Substitutions in a minibinder against a viral phosphoribosyl-ATP pyrophosphohydrolase

The starting design was a 68-residue minibinder with two helices, modelled against a helical surface of phosphoribosyl-ATP pyrophosphohydrolase from a prokaryotic dsDNA virus. All structures and outcomes here were computed, not measured.

Target sequence: MATREERVAEFHKAGDNGTVTSGGSLSLYVDCFSEELAEFNEAMADYITDPSEESRANLVKEWADAAYTLSALAYFFEIDGEEAFTRVADNNMTKVGADGKVTKREDGKILKPEGYVKANMKGL

Starting design: SLISIAKRLLYNLRVQLIYRIERYANDDDDDDDDDDDDGDDGSRSARRRKALRQLRRVRRKLARLENQ

Co-folded model of the target and the binder:
């Protein structure tokens, strides 16, 4: 099964869309992402103030469009987006204790355990 | 509250839309795109029209929430 990053890359290759090293238009990628993020923000406001089948469907669509255009930026910058996400996700799980739970501060912020190390993105 | 969260999302969105509309301004002169295909063509005038439509929606929604 192709990953999200692979599906986005396949589409942008088919469109002959440029990248950071092949002279692509960063402003186009940024504008597309910014527009979809704006739509997602509006969809969130709509859903939390008027939950319905329709506002839920729009929330889901705009979430997917925002994620898609974010991965398009990963394609533009030639980021291995799947590996980057995996490293962040795995590193976040190191905050989970042996009991399957995290430790939280009084304000709800998740605390770092002893020996916690940041995710390393060098080479990506 | 949910209403305060929604207002915060819309306030931040309004600021971004006003900024974007100003950055895209081409004197409103010659990019006469008269259909609904504004999101796909990528032109600055099409993006500006989309942002203007969204700003109108956001302003209406804020007005409703501020009366609650």
């Amino acid at each position: 099964m192709a990953t999200r990053e692979e599906r986005v890359a396949e589409f942008h290759k088919a469109g002959d869309n440029g990248t950071v090293t092949s002279g692509g238009s960063l402003s186009l990628y940024v504008d597309c992402f910014s527009e979809e993020l704006a739509e997602f923000n509006e969809a969130m406001a709509d859903y939390i103030t008027d939950p319905s089948e329709e506002s839920r469907a729009n929330l889901v669509k705009e979430w997917a469009d925002a994620a898609y255009t974010l991965s398009a930026l990963a394609y533009f910058f030639e980021i291995d987006g799947e590996e980057a996400f995996t490293r962040v996700a795995d590193n976040n799980m190191t905050k989970v204790g042996a009991d399957g739970k995290v430790t939280k501060r009084e304000d709800g912020k998740i605390l770092k355990p002893e020996g916690y190390v940041k995710a390393n993105m060098k080479g990506l | 509250s949910l209403i305060s969260i929604a207002k915060r999302l819309l306030y931040n969105l309004r600021v971004q839309l006003i900024y974007r509309i100003e950055r895209y301004a081409n004197d409103d002169d010659d990019d006469d795109d008269d259909d609904d295909d504004d999101g796909d063509d990528g032109s600055r005038s099409a993006r500006r029209r989309k942002a203007l439509r969204q700003l109108r929606r956001v302003r209406r929604k804020l007005a409703r929430l501020e009366n609650q």

The binder's first helix supplied most of the nonpolar contact. I5, A6, L9 and L10 covered the target's M44, A45 and I48, while L13 lay against target A38 and E42. Further along, R20 hydrogen-bonded to the backbone of target S34, and Y24 to target D31.

The second helix faced a row of acids. Binder R47, K50, R57 and K61 formed salt bridges along the target's D31, E35, E39, E42 and D46. Among them, binder Q54 hydrogen-bonded to target E42 and the backbone of A38, and near the end L65 rested on target T49.

Trial 1 made the substitution R20M in the first helix, and predicted affinity was about the same as for the starting design. Methionine gave up the hydrogen bond to the target's S34 backbone and lay against E35 instead. Binder Q16 took over that backbone bond and binder Y24 gained one to target E35, which may have evened things out. The starting design remained the working design.

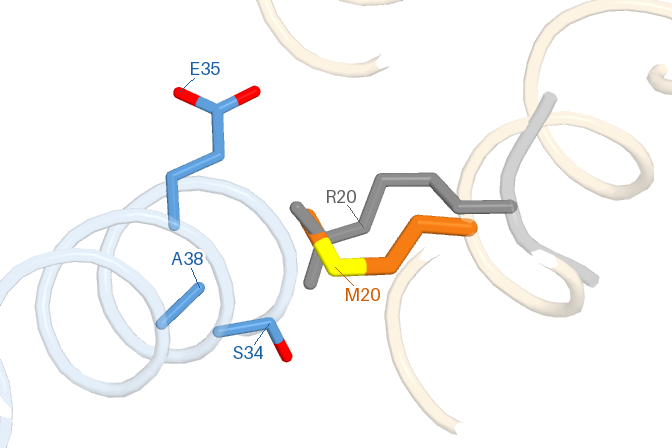
R20M beside target S34, E35 and A38, with the old side chain gray, the new one orange and target residues blue. In every panel, a dashed line is a polar contact in that particular model; some don't hold up in repeat predictions, and the text doesn't count them.

Trial 2 tried K61R in the second helix, giving what was predicted to be a worse binder. The lysine had bridged target E42 and D46, but the arginine variant could not be placed reliably. Since the charge was unchanged, the larger, flat guanidinium group may have fitted poorly between these acids. K61 stayed.

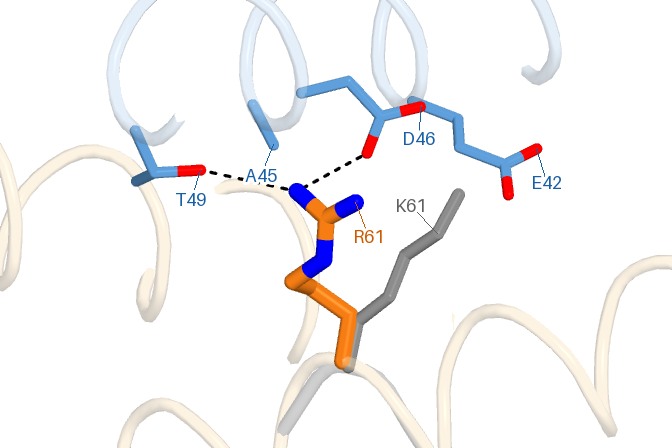
K61R with target E42, A45, D46 and T49.

Trial 3 combined L2N and L9I, and the variant was predicted to bind more readily than the working design. L2 had only grazed target I48, whereas asparagine sat against it and hydrogen-bonded to its backbone, plausibly anchoring the start of the helix. At position 9, the beta-branched isoleucine contacted target N41 in place of M44 and A45. Either could have supplied the gain, and both were carried forward.

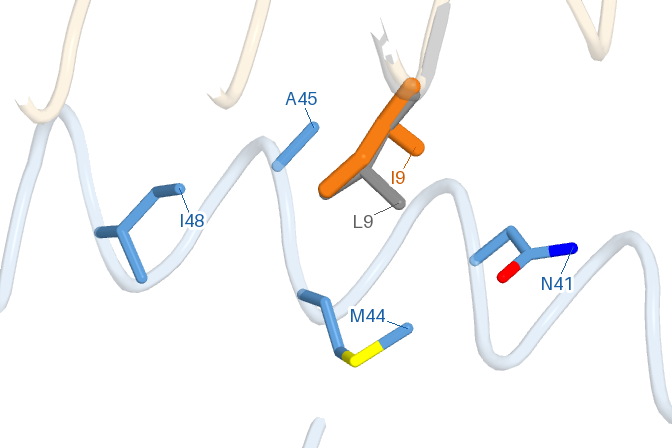
L9I with target N41, M44, A45 and I48.

Trial 4 introduced N2T, R20M and Q54D, with a large loss of predicted affinity. No dependable pose emerged. The substitutions replaced the asparagine bonded to target I48, the arginine lying against S34, and the glutamine bonded to A38 and E42. R20M had been neutral alone, so I would suspect the others, especially a short, negative aspartate facing target E42. None was kept.

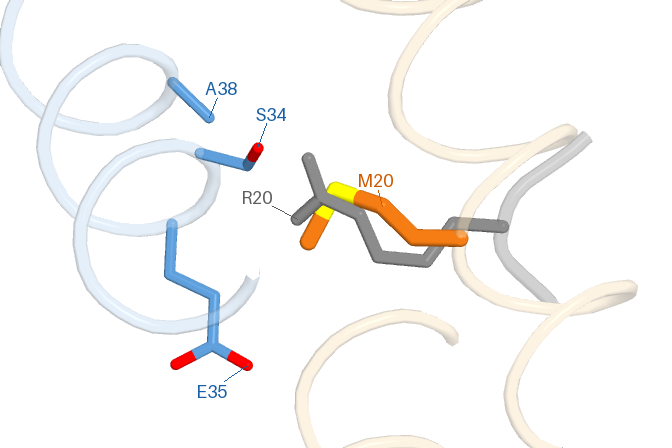
R20M with target S34, E35 and A38.

Trial 5 made L13E, Q54H and R57E, and the model rated this a far worse binder. Its placement was uncertain, but all three original residues had contacted target E42. Two became glutamates, one replacing the arginine that bridged target E39 and E42. Charge repulsion is a reasonable inference, though the histidine's share cannot be separated. The working design stood.

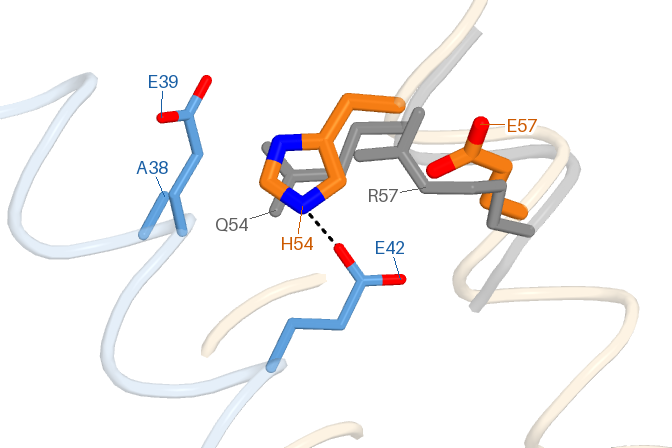
Q54H and R57E with target A38, E39 and E42.

Trial 6 brought together R20T, Q54D and K61T, and binding was expected to be much less favorable. The model gave no trustworthy arrangement. Threonine is shorter than the arginine that had reached target S34, and it cannot reproduce the lysine's salt bridges to E42 and D46. With aspartate at 54, the binder lost two positive charges and gained a negative one, probably a poor match for this surface. The set was dropped.

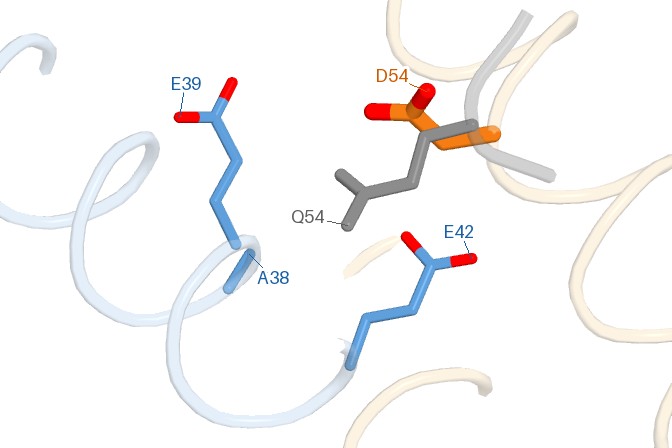
Q54D with target A38, E39 and E42.

Trial 7 tested I9Y, L10M and R57K, and predicted affinity fell far below that of the working design. The variant had no well-defined position on the target. A tyrosine ring might have crowded target N41, methionine might have covered A45 less snugly than leucine, and lysine might not have spanned E39 and E42. The trial could not distinguish these possibilities, and nothing was retained.

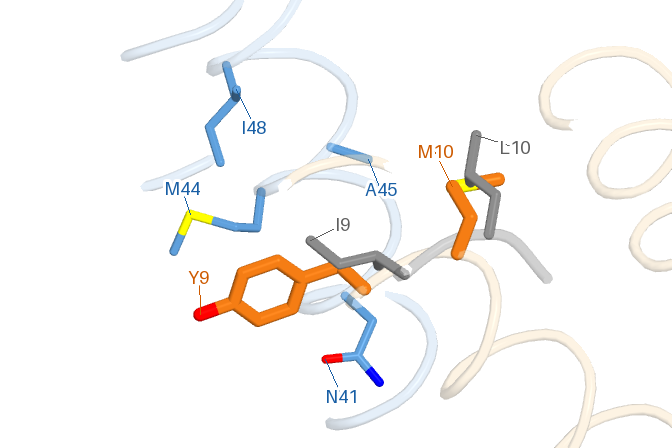
I9Y and L10M with target N41, M44, A45 and I48.

Trial 8 made L10A alone, producing a probably weaker binder by the prediction. Leucine had covered target A45, and alanine made no consistent contact. In the second helix, R47 lost its salt bridge to target D31 and K61 lost its bridge to E42. New contacts from binder R20 and Y24 to target E35, and from R57 to E42, apparently did not compensate. The leucine's bulk may have helped seat both helices, and L10 stayed.

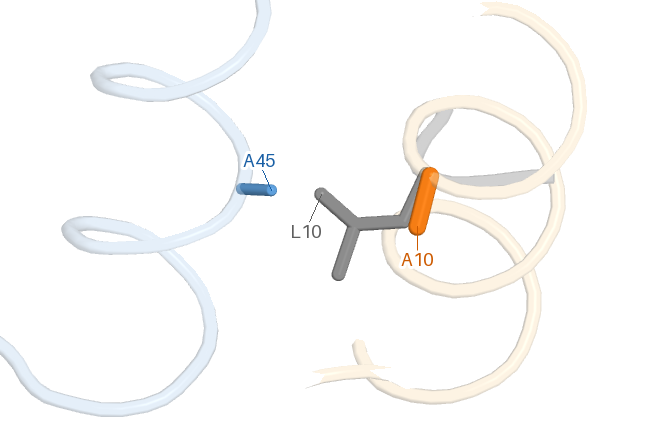
L10A with target A45.

Trial 9 made I5L, and the variant was modelled as binding more readily. Both side chains lay against target I48, so the contacts do not explain the gain. Leucine favors helices more than isoleucine does and may also have fitted slightly differently. L5 joined the working design.

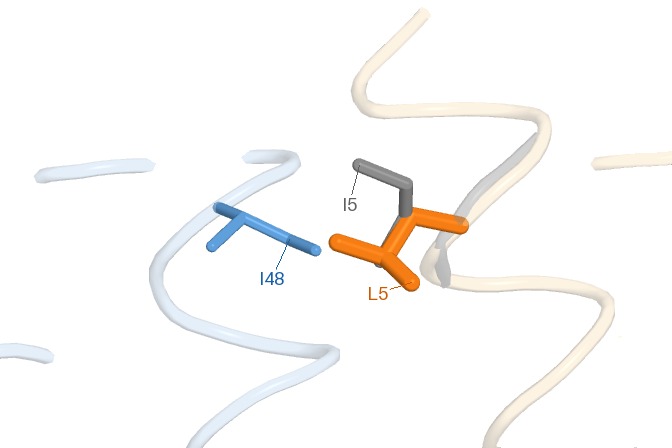
I5L with target I48.

Trial 10 combined A6G, I9L and R47L, and showed a large predicted drop in affinity. Without alanine's methyl group, position 6 only brushed target A45, I48 and T49. Leucine at 9 moved back from target N41 to M44 and A45. Leucine at 47 still touched target D31 but could not form arginine's salt bridges to D31 and E35. Those losses seem to have outweighed new contacts from binder I3 to target T49 and from K50 to E35. All three were discarded.

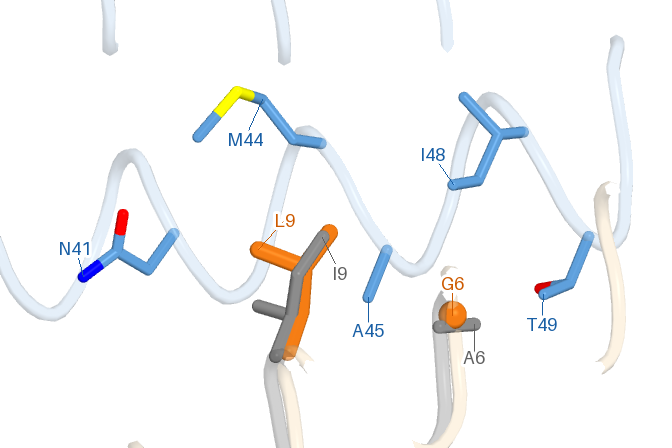
I9L and A6G with target N41, M44, A45, I48 and T49.

Trial 11 paired N26R with K50R, yielding a better binder in the calculation. Position 26 had no lasting target contact before or after, and arginine at 50 kept the lysine's salt bridge to target E35. The contacts leave the gain unexplained, although extra positive charge near an acidic surface or better hydrogen-bond geometry could have helped. Both entered the working design.

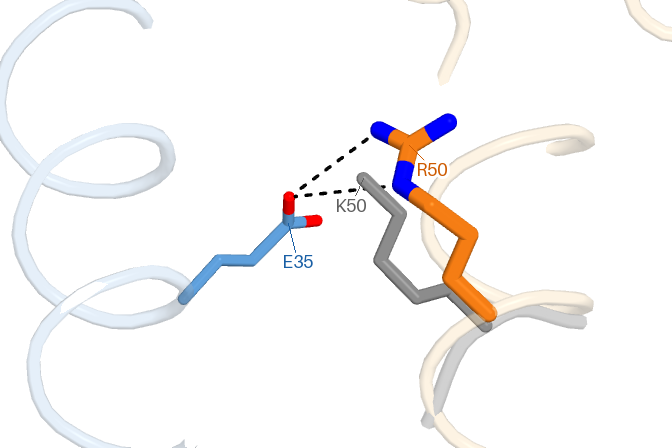
K50R with target E35.

Trial 12 tried I3M and R57K, and the variant was predicted to associate far less readily. Methionine made fuller contact with target T49 than isoleucine had. Lysine, however, bridged only target E42, where arginine's broader head had engaged E39 too. Binder N2 also lost its hydrogen bond to the I48 backbone, and A6 lost contact with that same target residue. R57K had now featured in two large declines, though never alone. Neither substitution was kept.

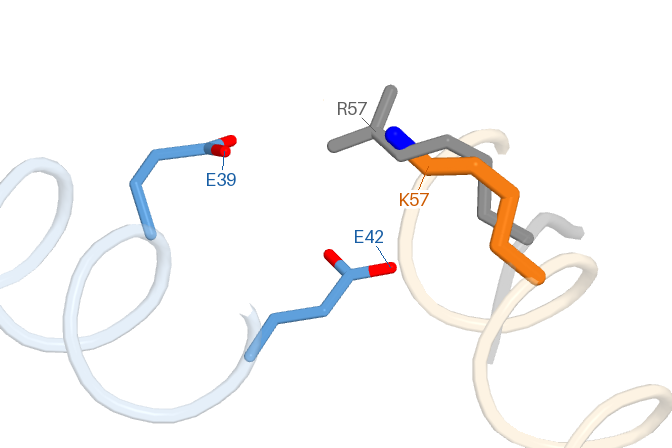
R57K with target E39 and E42.

Trial 13 introduced L5I, Q54L and R57I, with a steep loss of computed affinity. The binder could not be located with any certainty. L5I reversed the earlier gain at target I48. The other two put hydrocarbons where glutamine had hydrogen-bonded to target A38 and E42 and arginine had bridged E39 and E42, probably leaving those polar groups without partners. The working design was unchanged.

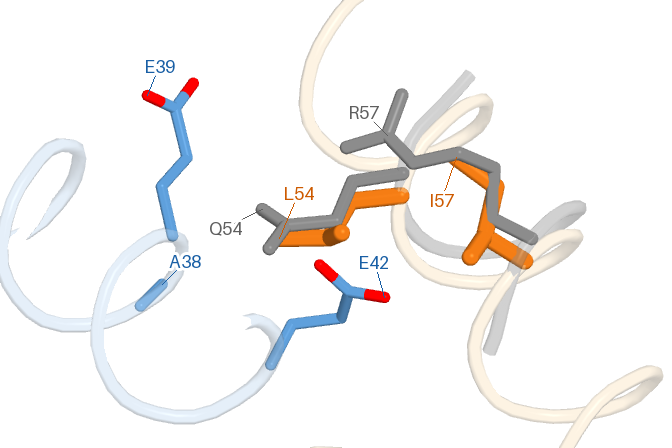
Q54L and R57I with target A38, E39 and E42.

Trial 14 made R8H, R20M and D27L, and this was predicted to be a better binder. Methionine traded the hydrogen bond to the target's S34 backbone for nonpolar contact with S34 and E35. Binder positions 8 and 27 had no persistent target contact in either form. Because R20M alone had been neutral in the starting design, the gain may have depended on the changed background or on indirect effects, such as removing an acid at 27. All three were carried forward.

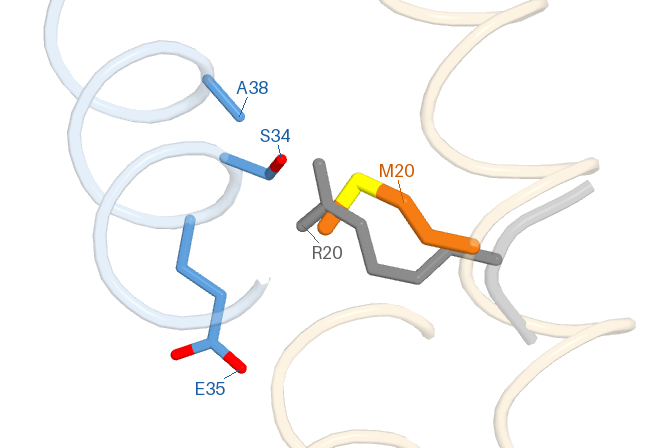
R20M with target S34, E35 and A38.

Trial 15 made L13R alone, and the model had it binding much less readily. Leucine had fitted against target A38 and E42, while the arginine variant found no reliable placement. Nearby acids might seem to invite a positive charge, but this spot appeared to need compact nonpolar bulk. L13 stayed.

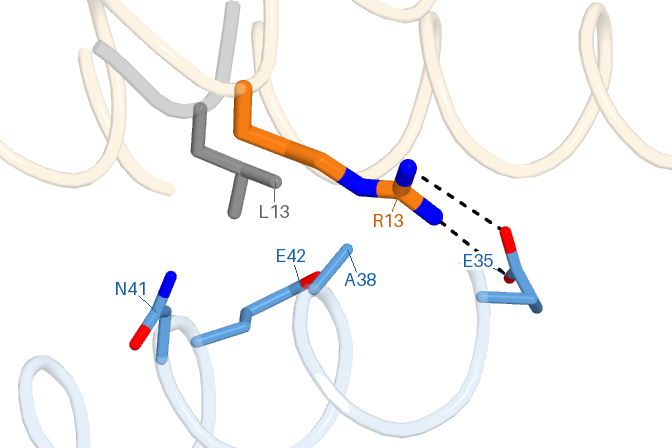
L13R with target E35, A38, N41 and E42.

Trial 16 combined A6G, I9L and L13S, lowering predicted affinity. Glycine again only skimmed the target, and leucine at 9 again shifted from target N41 to M44 and A45. Serine hydrogen-bonded to the target's A38 backbone but no longer reached E42. Binder L10 picked up contact with target E42 and Q16 bonded to S34, while R47 lost its packing against D31. The new hydrogen bonds apparently did not make up for the reduced bulk, and the set was dropped.

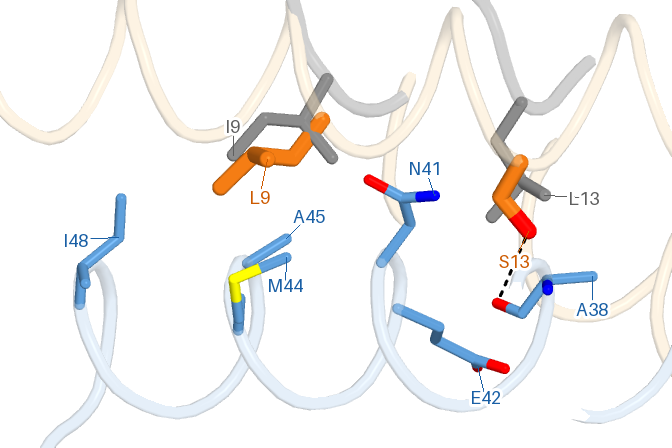
I9L and L13S with target A38, N41, E42, M44, A45 and I48.

Trial 17 tested L13F, R47L and L65V, giving a far worse binder by prediction. Its pose was unresolved. Phenylalanine may have been too large for the space against target A38 and E42, leucine at 47 could not keep the salt bridge to E35, and valine may have fallen short of T49. Blame could not be assigned to any one, and none was retained.

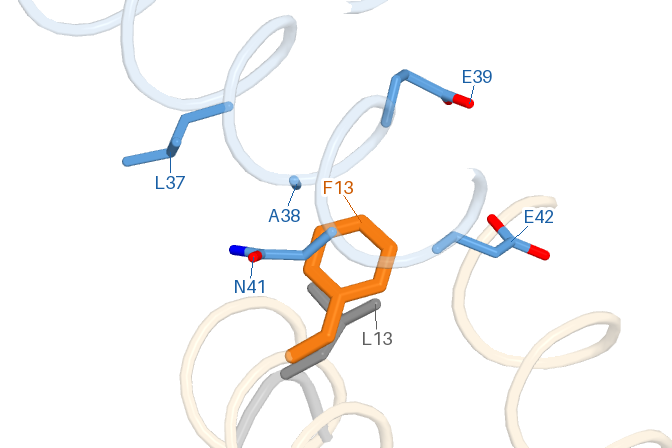
L13F, with the variant laid onto the earlier design's pose, beside target L37, A38, E39, N41 and E42.

Trial 18 made Q16T, D29G and R44Y, and the variant was expected to bind more readily than the working design. Binder R44 had made no regular target contact, but tyrosine there hydrogen-bonded to target D31. Binder R23 also gained a hydrogen bond to target S27. Threonine at 16 gave up glutamine's faint contacts with target S34, A38 and N41, and position 29 stayed off the interface while shedding a negative charge. The new bonds are a plausible explanation, though no substitution was isolated. All three were kept.

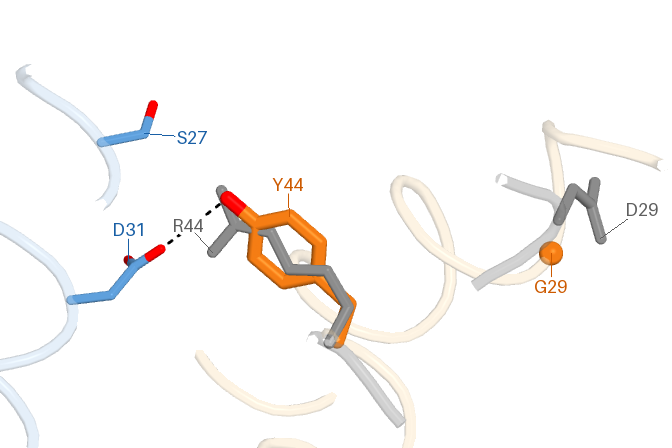
R44Y and D29G with target S27 and D31.

That variant was the best overall, with a confidently modelled interface and far better predicted binding than the start. It carried L2N, I5L, R8H, L9I, Q16T, R20M, N26R, D27L, D29G, R44Y and K50R.

Final design: SNISLAKHILYNLRVTLIYMIERYARLDGDDDDDDDDDGDDGSYSARRRRALRQLRRVRRKLARLENQ

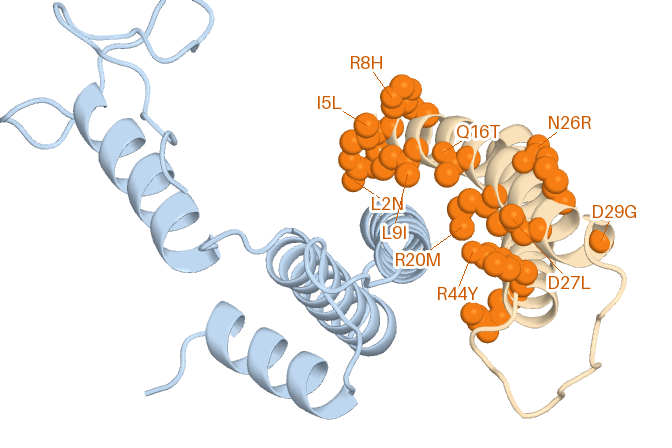
The final complex, with the target pale blue, the binder pale orange and side chains that differ from the start as orange spheres.

For this target, the predictions favor closely fitting aliphatic side chains on the binder's first helix: L5 and A6 against target I48, I9 against N41, L10 over A45, and L13 against A38 and E42. Single substitutions supported leucine at 5, 10 and 13. In the best design, binder N2 bonded to the target's I48 backbone, M20 lay against E35 and L65 against T49, while R23, Y24 and Y44 gathered around target S27, D31 and E35.

Along the acidic row, the predictions favor long basic side chains and hydrogen-bond donors: binder R47 and R50 for target E35, Q54 for the A38 backbone and E42, R57 for E39 and E42, and K61 for E42 and D46. They argue against alanine at 10 and against arginine at 13 or 61, so positive charge had to fit its site. On evidence from combined substitutions only, they also discourage glycine at 6, acids facing target E42, lysine at 57, and nonpolar replacements at 47, 54 or 57.